The target is a glyoxalase from Lactobacillales: MINKTRIMLYVEDVEIIAHFWVDTIDAIELERQDLPENFLSITLKINDQVEFSLFPKEFIKKYSPEVLGNTPSIMLFSSNFKELHQKIENAMDIMIQGSLQTFAFPDPEGNYFVIAEA

The starting binder is a nanobody (VHH): QVQLQESGGGLVQPGGSLRLSCAASGFTFDNSLDYWVRQAPEKGLEWVSTINNKDGATYYKDSVKGRFTVSRDNAKNTLYLQMNSLKPEDAAQYYCARLELDQASTVYRGQGTQVTVSS

Structure prediction before any mutation:
């Protein structure tokens, strides 16, 4: 049985991106790790089973560029769908895909995510 | 499943030397970094030095360059920090750590060893 999922996100600024997720979906900062050369990683709890682990892209490019790649498309299901659509400043228009209502939105670095009505 | 244990801390006079050891148990992956961080009372963790296990390259915080040397003995699976010309500002709890970049960037850290610098 898989009890928890951690998704690695490689970003330019871990603090700005962490703040975005905390403010947008009430993510919880679980820990900070000091990395070599004063780089920082931050782990966020998205829900009881899902975490985002944010690492600086510059650090990864220097030490292990082979782990960089395209981020999988991520869909977040929410019972607060309409509230999130109103709250997120750059949210795109609501789309209907089959029986799902969805909208895409960018983080502060222009990475796009999707929220779906749960 | 890596366990790290530091040793070699102690009391030393300004200008003195200490050698810290960090014994690692478990498998060492090639794509990993071994590094030292330190924490002075009521301060955050401060990075000190790194060795890249893939190619042996070493990196140092500016304030310790020329005084500290990081190294590894692969046969003993042990990381070292040779600290020379110690200053009062070097007094801290020293931790060794390992970042395994191919294992979802997992970080392991030991429990630390105390370095005290006083006249």
């Amino acid at each position: 049985m898989i009890n928890k999922t951690r998704i690695m996100l490689y970003v330019e600024d871990v603090e700005i991106i962490a703040h975005f997720w905390v403010d947008t979906i009430d993510a919880i900062e679980l820990e900070r790790q000091d990395l070599p050369e004063n780089f920082l990683s931050i782990t966020l709890k998205i829900n009881d089973q899902v975490e985002f682990s944010l690492f600086p892209k510059e650090f990864i490019k220097k030490y292990s560029p082979e782990v960089l790649g395209n981020t999988p498309s991520i869909m977040l299901f929410s019972s607060n769908f309409k509230e999130l659509h109103q709250k997120i400043e750059n949210a795109m228009d609501i789309m209907i895909q089959g029986s799902l209502q969805t909208f895409a939105f960018p983080d502060p670095e222009g990475n796009y995510f999707v929220i779906a009505e749960a | 499943q890596v366990q790290l244990q530091e040793s070699g801390g102690g009391l030393v006079q300004p200008g003195g030397s200490l050698r810290l050891s960090c014994a690692a148990s478990g498998f060492t992956f090639d794509n990993s970094l071994d590094y030292w961080v330190r924490q002075a009372p009521e301060k955050g963790l401060e990075w000190v030095s790194t060795i890249n296990n893939k190619d042996g390259a070493t990196y140092y915080k500016d304030s310790v360059k020329g005084r500290f040397t990081v190294s590894r003995d692969n046969a003993k699976n042990t990381l070292y920090l040779q600290m020379n010309s110690l200053k009062p500002e070097d007094a801290a709890q020293y931790y060794c750590a390992r970042l395994e970049l191919d294992q979802a960037s997992t970080v392991y850290r030991g429990q630390g060893t105390q370095v005290t610098v006083s006249s």

The site has two main parts. A strand and loop from target Gln33 to Asn38 present Leu35 and Pro36 between the acidic Asp34 and Glu37. A largely helical stretch from target Phe59 to Val67 presents Tyr63, Ser64 and Glu66. Target Met8, Tyr10 and Phe55 add nonpolar surface from strands.

Residues are numbered sequentially along each chain, not by an antibody scheme. Each mutant is made from and compared with the template, the best design so far. All structures and outcomes here are computed rather than measured.

## Mutant 1: L33V+Y35T+D102E

The L33V+Y35T+D102E form is predicted to grip the target less tightly than the starting template. In the template, binder Leu33 rests on target Phe59 and Tyr63, binder Tyr35 on target Pro36, and binder Asp102 lies near the like-charged target Glu66. The mutant cannot be placed reliably. Shortening two CDR1 side chains while keeping the CDR3 charge may cost packing without easing repulsion.

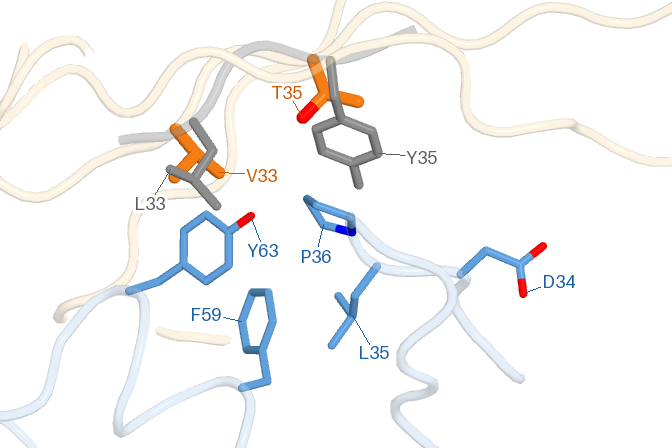
L33V and Y35T beside target Pro36, Phe59 and Tyr63, with old side chains gray, new ones orange and target residues blue. Here and below, any dashes link polar atoms that lie close in one sampled model; the text follows the consensus of the predictions, so the two can differ.

## Mutant 2: T50L

Computationally, the binder carrying T50L binds comparably to the template, which is retained. Thr50 in CDR2 touches target Pro36, and leucine also reaches target Tyr63. Framework Leu45 meanwhile leaves target Asp34, so gain and loss may cancel.

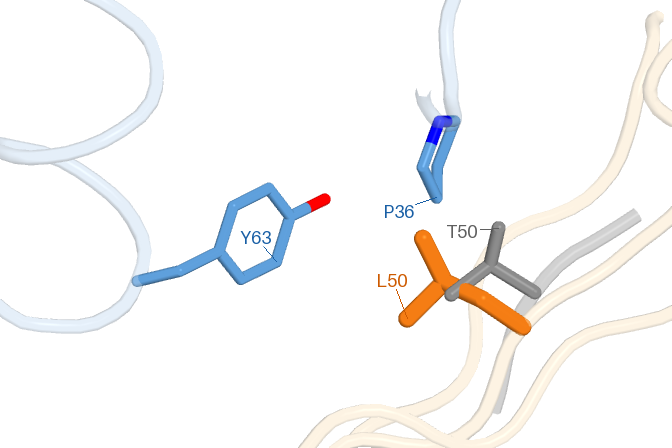
T50L with target Pro36 and Tyr63.

## Mutant 3: D102S

D102S yields a binder modelled as equivalent to the template and is not kept. Serine removes the CDR3 charge near target Glu66 but finds no lasting partner. Binder Asn31 loses its hydrogen bond to that glutamate, and binder Leu45 its contact with target Asp34, perhaps offsetting the relief.

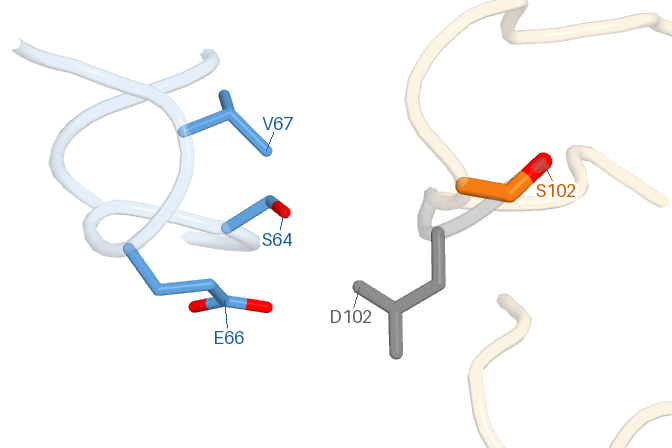
D102S with target Ser64, Glu66 and Val67.

## Mutant 4: Y59T+Q103A+S105G

For Y59T+Q103A+S105G the predicted call is better, and this mutant becomes the template. Tyr59 in CDR2 lies against target Lys62 and Tyr63, whereas threonine only grazes these and target Glu37. In CDR3, neither Gln103 nor alanine holds a contact, and Gly105 trades serine's packing on target Phe55 for a light touch there and on target Met8.

Elsewhere, binder Tyr35 gains target Leu35 and binder Ala104 gains target Arg6. Target Glu66 loses its hydrogen bond with binder Asn31 but also escapes the charge of binder Asp102. Smaller side chains may let the binder settle differently, though this comparison credits no single mutation.

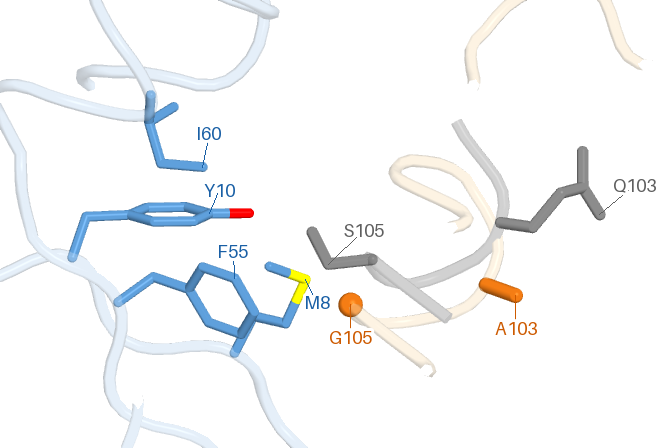
S105G and Q103A with target Met8, Tyr10, Phe55 and Ile60.

## Mutant 5: L33K

One would expect L33K to bind far more weakly than the template. Leu33 in CDR1 sits against the rings of target Phe59 and Tyr63, and with lysine no convincing complex forms in the model. Burying a charge on this aromatic surface is probably costly.

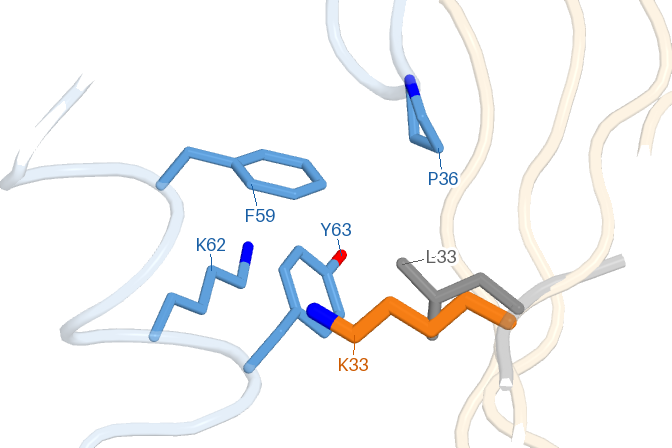
L33K laid onto the template's pose, with target Pro36, Phe59, Lys62 and Tyr63.

## Mutant 6: N31D

Modelled with the target, N31D seems no different as a binder, so the template stands. Asn31 in CDR1 only brushes target Tyr63, Ser64 and Glu66. Aspartate forms a hydrogen bond to that serine but brings a negative charge near the glutamate, plausibly an even trade.

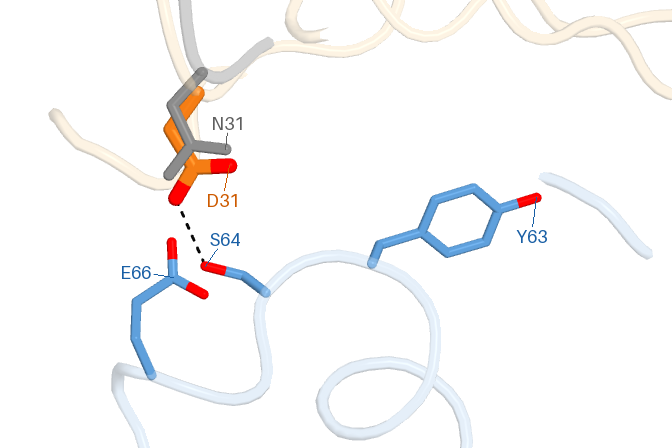
N31D with target Tyr63, Ser64 and Glu66.

## Mutant 7: N31S+L33I+G105N

The N31S+L33I+G105N form is predicted to hold the target less tightly. In CDR1, Ser31 gives up asparagine's faint contacts, and Ile33 keeps target Tyr63 but loses target Phe59. In CDR3, Asn105 presses on target Phe55, which glycine only skims, while binder Ala104 leaves target Arg6. The lost aromatic contact is a plausible cause, but the mutations are not separated.

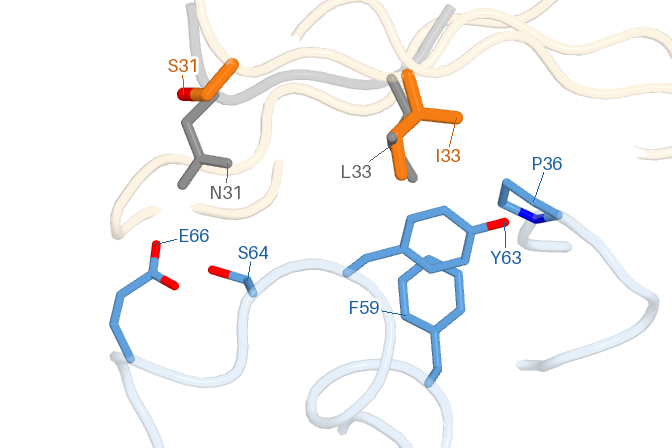
L33I and N31S with target Phe59, Tyr63, Ser64 and Glu66.

## Mutant 8: L99I

In the computation, the binder carrying L99I binds about as well as the template and is not adopted. Leu99 in CDR3 contacts target Leu35, Phe55 and Phe59, and isoleucine keeps the phenylalanines. Binder Leu101 gains target Phe59, while binder Asp102 returns near target Glu66 and binder Ala104 loses target Arg6. Another nonpolar side chain of the same size seems acceptable here.

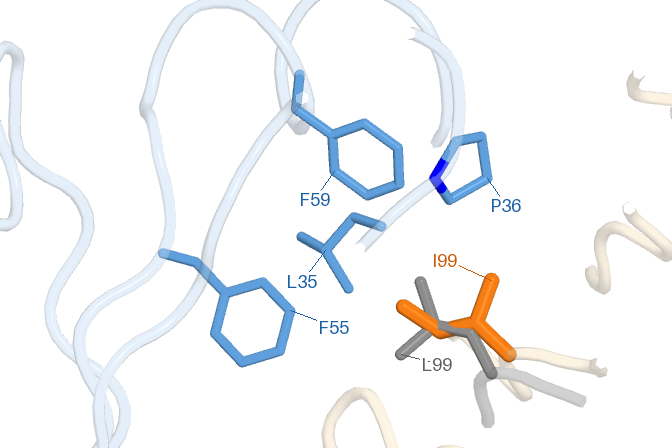
L99I with target Leu35, Phe55 and Phe59.

## Mutant 9: T50Q+N52Q+K54I

T50Q+N52Q+K54I, all in CDR2, yields a looser binder in the model. Gln50 keeps target Pro36 and adds packing and a hydrogen bond to target Tyr63. Gln52 leans on that ring, which asparagine hardly reaches, and Ile54 loses lysine's slight contact with target Tyr63 and Glu66.

Framework Trp47 gains a backbone hydrogen bond with target Asn38, and binder Leu33 exchanges target Phe59 for Pro36. The added contacts apparently do not repay what is disturbed.

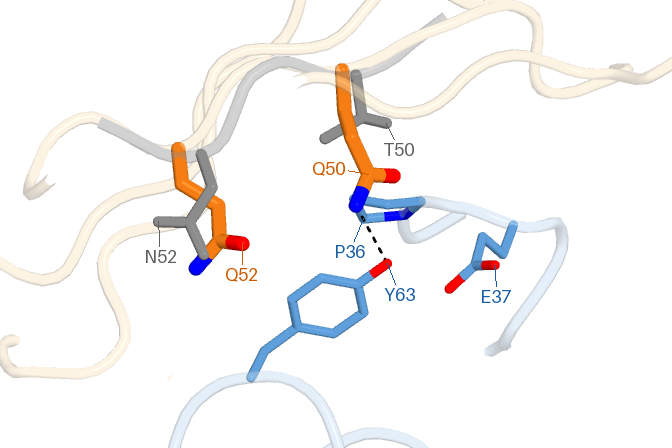
T50Q and N52Q with target Pro36, Glu37 and Tyr63.

## Mutant 10: L99D

For L99D the predicted call is far worse. Binder Leu99 lies among target Leu35, Phe55 and Phe59, and the mutant has no dependable placement. A carboxylate in this hydrophobic patch would probably shed water without finding a polar partner.

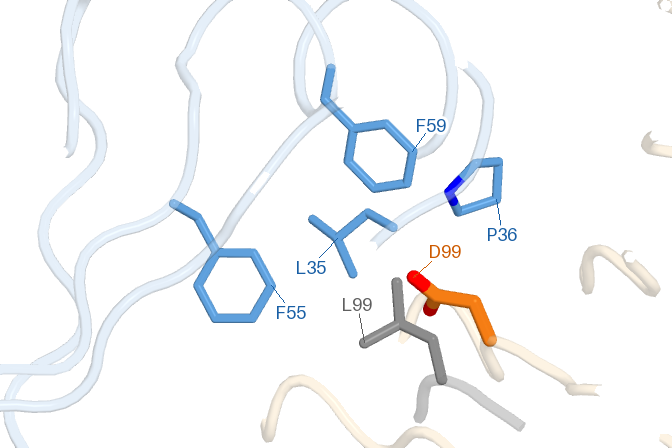
L99D with target Leu35, Pro36, Phe55 and Phe59.

## Mutant 11: N31H+Y35M+V107K

N31H+Y35M+V107K is expected to bind much more weakly than the template. Before mutation, binder Asn31 skims the helical stretch and binder Val107 rests on target Gln33. Binder Tyr35 covers target Leu35 and Pro36 and hydrogen-bonds to the backbone of target Asp34. Methionine cannot replace that hydroxyl and lysine adds a charge, but without a trustworthy model of the complex the cause stays open.

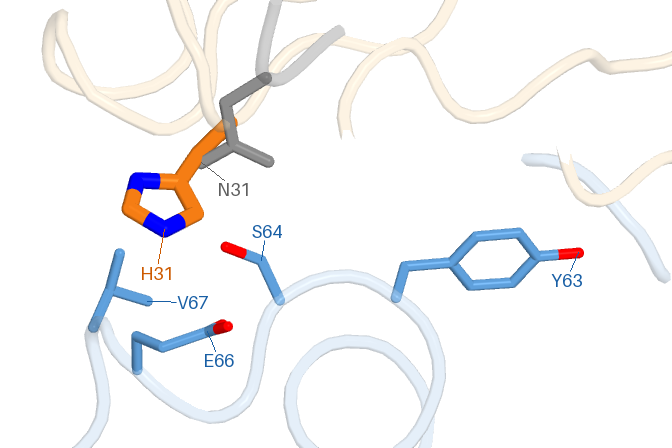
N31H with target Tyr63, Ser64, Glu66 and Val67.

## Mutant 12: L99Q

Modelled in the complex, L99Q seems a weaker binder. Glutamine keeps target Leu35 but loses leucine's contacts with target Phe55 and Phe59, although binder Leu101 picks up the latter. Binder Tyr35 also loses target Leu35, and binder Ala104 loses target Arg6. A neutral amide appears less damaging than aspartate, yet still too polar for this patch.

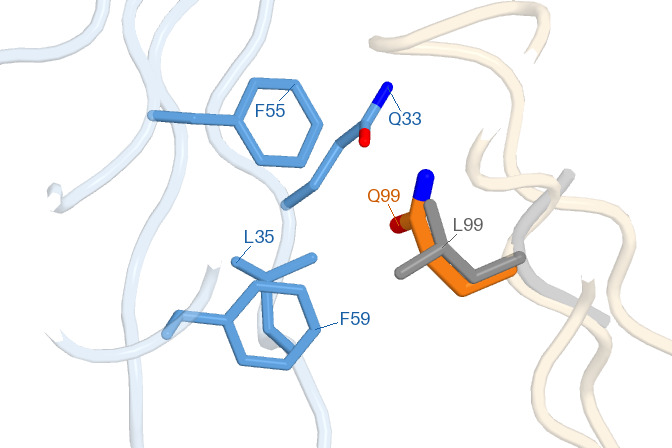
L99Q with target Gln33, Leu35, Phe55 and Phe59.

## Mutant 13: L33N

The L33N form is predicted to grip the target far less tightly. Binder Leu33 covers target Phe59 and Tyr63, whereas the mutant finds no credible binding position. Asparagine is uncharged and close to leucine in size, so together with L33K this suggests that polarity itself is the trouble.

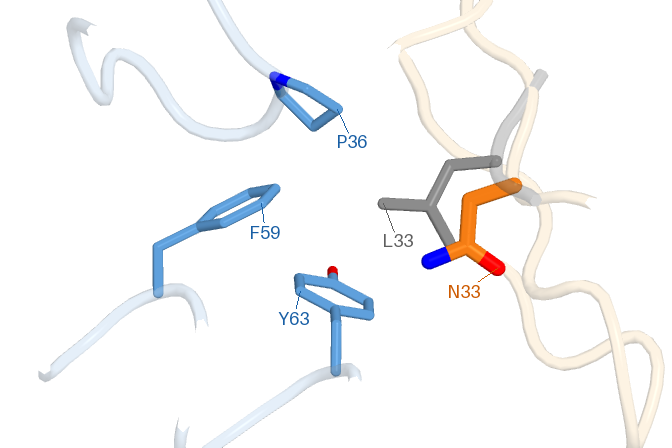
L33N laid onto the template's pose, with target Pro36, Phe59 and Tyr63.

## Mutant 14: G105F

Computationally, the binder carrying G105F binds far more favorably than the template and replaces it. Gly105 in CDR3 scarcely meets target Met8 and Phe55, but phenylalanine nestles among target Tyr10, Phe55, Ile60, Ser64 and Val67. The ring probably fills a largely hydrophobic pocket that glycine, serine and asparagine leave mostly empty.

Binder Leu33 gains target Pro36, binder Thr59 settles on target Glu37, and binder Leu101 makes a backbone hydrogen bond with target Ser64. Binder Tyr35, Leu99 and Ala104 lose target Leu35, Phe55 and Arg6 respectively, apparently a small price.

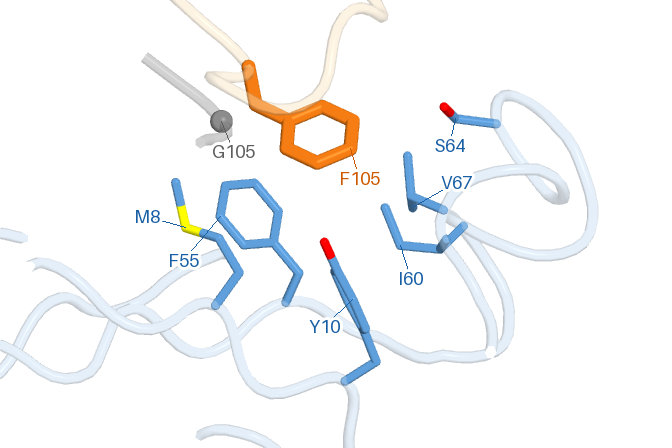
G105F with target Tyr10, Phe55, Ile60, Ser64 and Val67.

## Mutant 15: N52V

N52V, applied to this template, yields a binder predicted to be looser. Both asparagine and valine at this CDR2 position only graze target Tyr63, so the contacts do not explain the result.

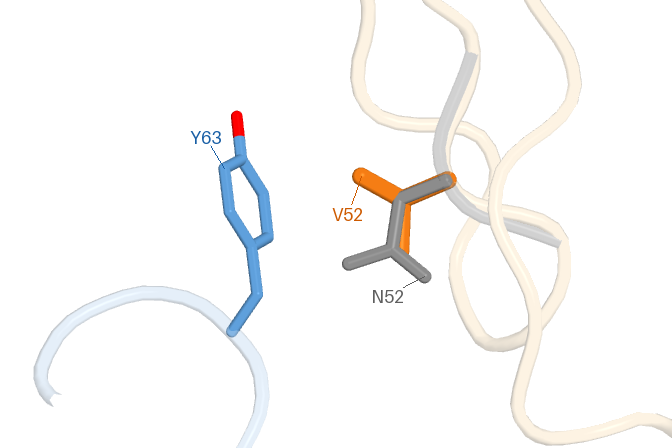
N52V with target Tyr63.

## Mutant 16: L33M+T59M+A104L

For L33M+T59M+A104L the computed call is worse. Binder Met33 keeps target Pro36 and Tyr63 but loses Phe59. Binder Met59 exchanges threonine's hydrogen bond and packing with target Glu37 for glancing contacts, and binder Leu104, like alanine, hardly reaches target Met8. New contacts from binder Tyr35, Trp47 and Leu99 to target Leu35, Asn38 and Pro36 respectively do not seem to compensate. Either loss could contribute.

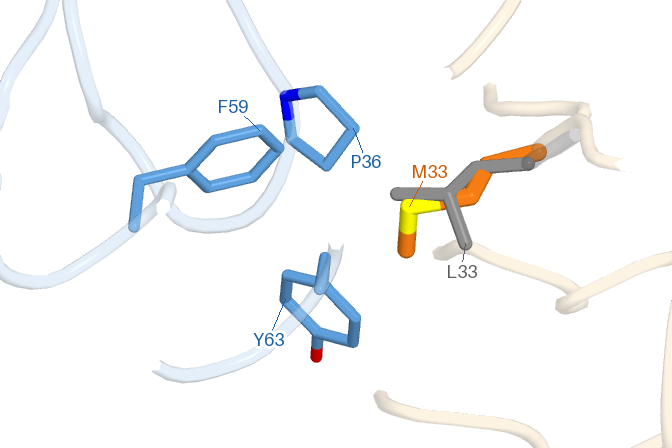
L33M with target Pro36, Phe59 and Tyr63.

## Mutant 17: L33I+Y35V+L99G

One would expect L33I+Y35V+L99G to bind far more weakly. In the template, these binder positions together cover target Leu35, Pro36, Phe59 and Tyr63. The mutant's placement is too uncertain to read, but valine lacks the hydroxyl that reaches target Asp34 and glycine has no side chain, so the interface is probably hollowed out.

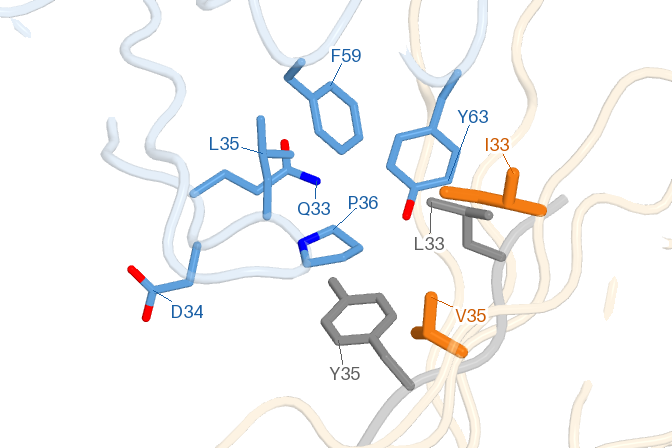
L33I and Y35V with target Asp34, Pro36, Phe59 and Tyr63.

## Mutant 18: Y35R+T50A+L99T

Modelled with the target, Y35R+T50A+L99T seems a much weaker binder. Binder Tyr35 and Thr50 normally meet target Pro36, and binder Leu99 meets target Leu35 and Phe59. No reliable arrangement emerges for the mutant. A new charge and two shorter side chains plausibly suit this nonpolar surface poorly, though their shares are unknown.

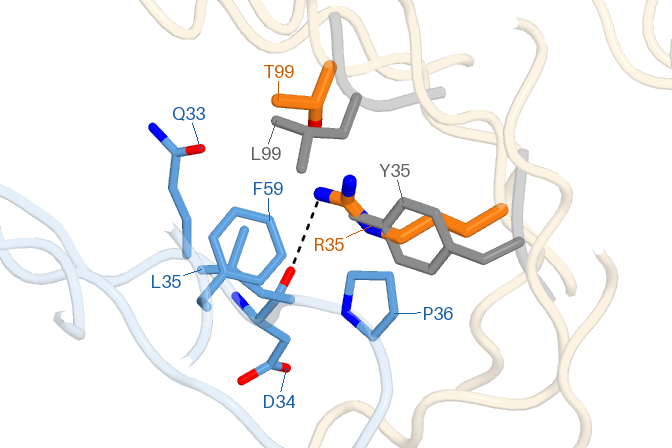
Y35R and L99T with target Asp34, Leu35, Pro36 and Phe59.

## Mutant 19: T59Y

The T59Y form is predicted to grip the target less tightly, so threonine stays. Tyrosine spreads over target Glu37, Lys62 and Tyr63 but lacks threonine's hydrogen bond to the glutamate, and binder Leu33 and Thr50 both lose target Pro36. The larger ring may hold its neighbors off the target. This supports a contribution from Y59T in mutant 4, although the template differs.

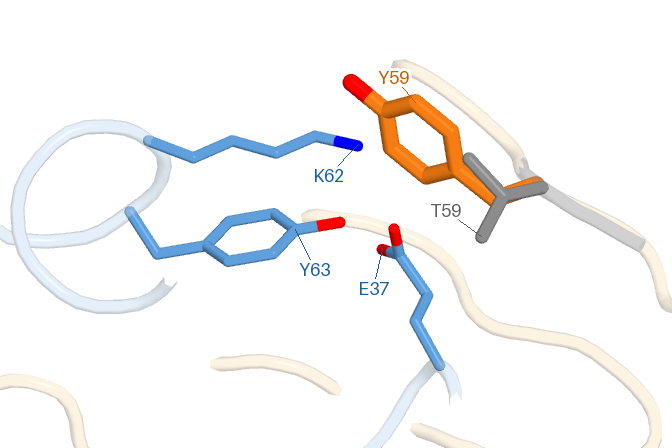
T59Y with target Glu37, Lys62 and Tyr63.

## The resulting design

The best design of the series carries Y59T+Q103A+S105F relative to the start: QVQLQESGGGLVQPGGSLRLSCAASGFTFDNSLDYWVRQAPEKGLEWVSTINNKDGATTYKDSVKGRFTVSRDNAKNTLYLQMNSLKPEDAAQYYCARLELDAAFTVYRGQGTQVTVSS

It is predicted to bind far better than the starting nanobody, and its interface is modelled with moderate confidence.

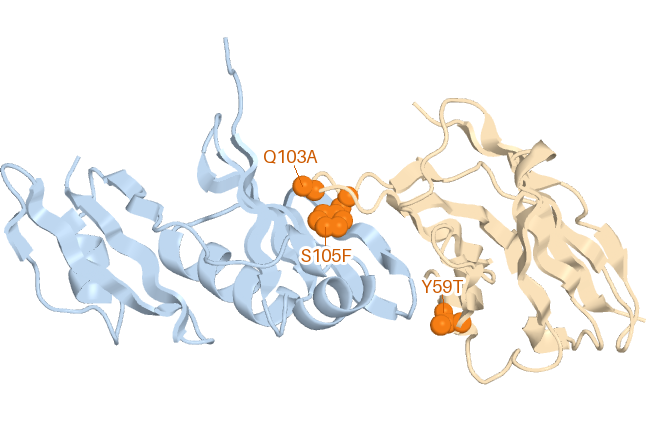
The whole final complex, with the target pale blue, the binder pale orange and side chains that differ from the start as orange spheres.

## What the target wants

The predictions favor a hydrophobic core built on binder positions 33, 99 and 105. Phenylalanine at 105, set among target Tyr10, Phe55, Ile60 and Val67, gives the clearest single gain. Position 33 favors leucine against target Phe59 and Tyr63. Valine, isoleucine and methionine there appear only in lower-ranked combinations, so their own cost is uncertain. Position 99 accepts leucine or isoleucine.

Around this core, the predictions favor threonine over tyrosine at binder position 59, where it can hydrogen-bond to target Glu37, and asparagine over valine at 52, for unclear reasons. Binder Tyr35, with its ring on target Pro36 and its hydrogen bond to the backbone of target Asp34, looks worth keeping, although it is never changed alone. Binder Leu45, Trp47, Thr50, Leu101 and Val107 complete the modelled interface.

The predictions show no benefit from adjusting charge near target Glu66 or from enlarging CDR2 side chains toward target Tyr63. Above all, they argue against charged or polar side chains at binder positions 33 and 99.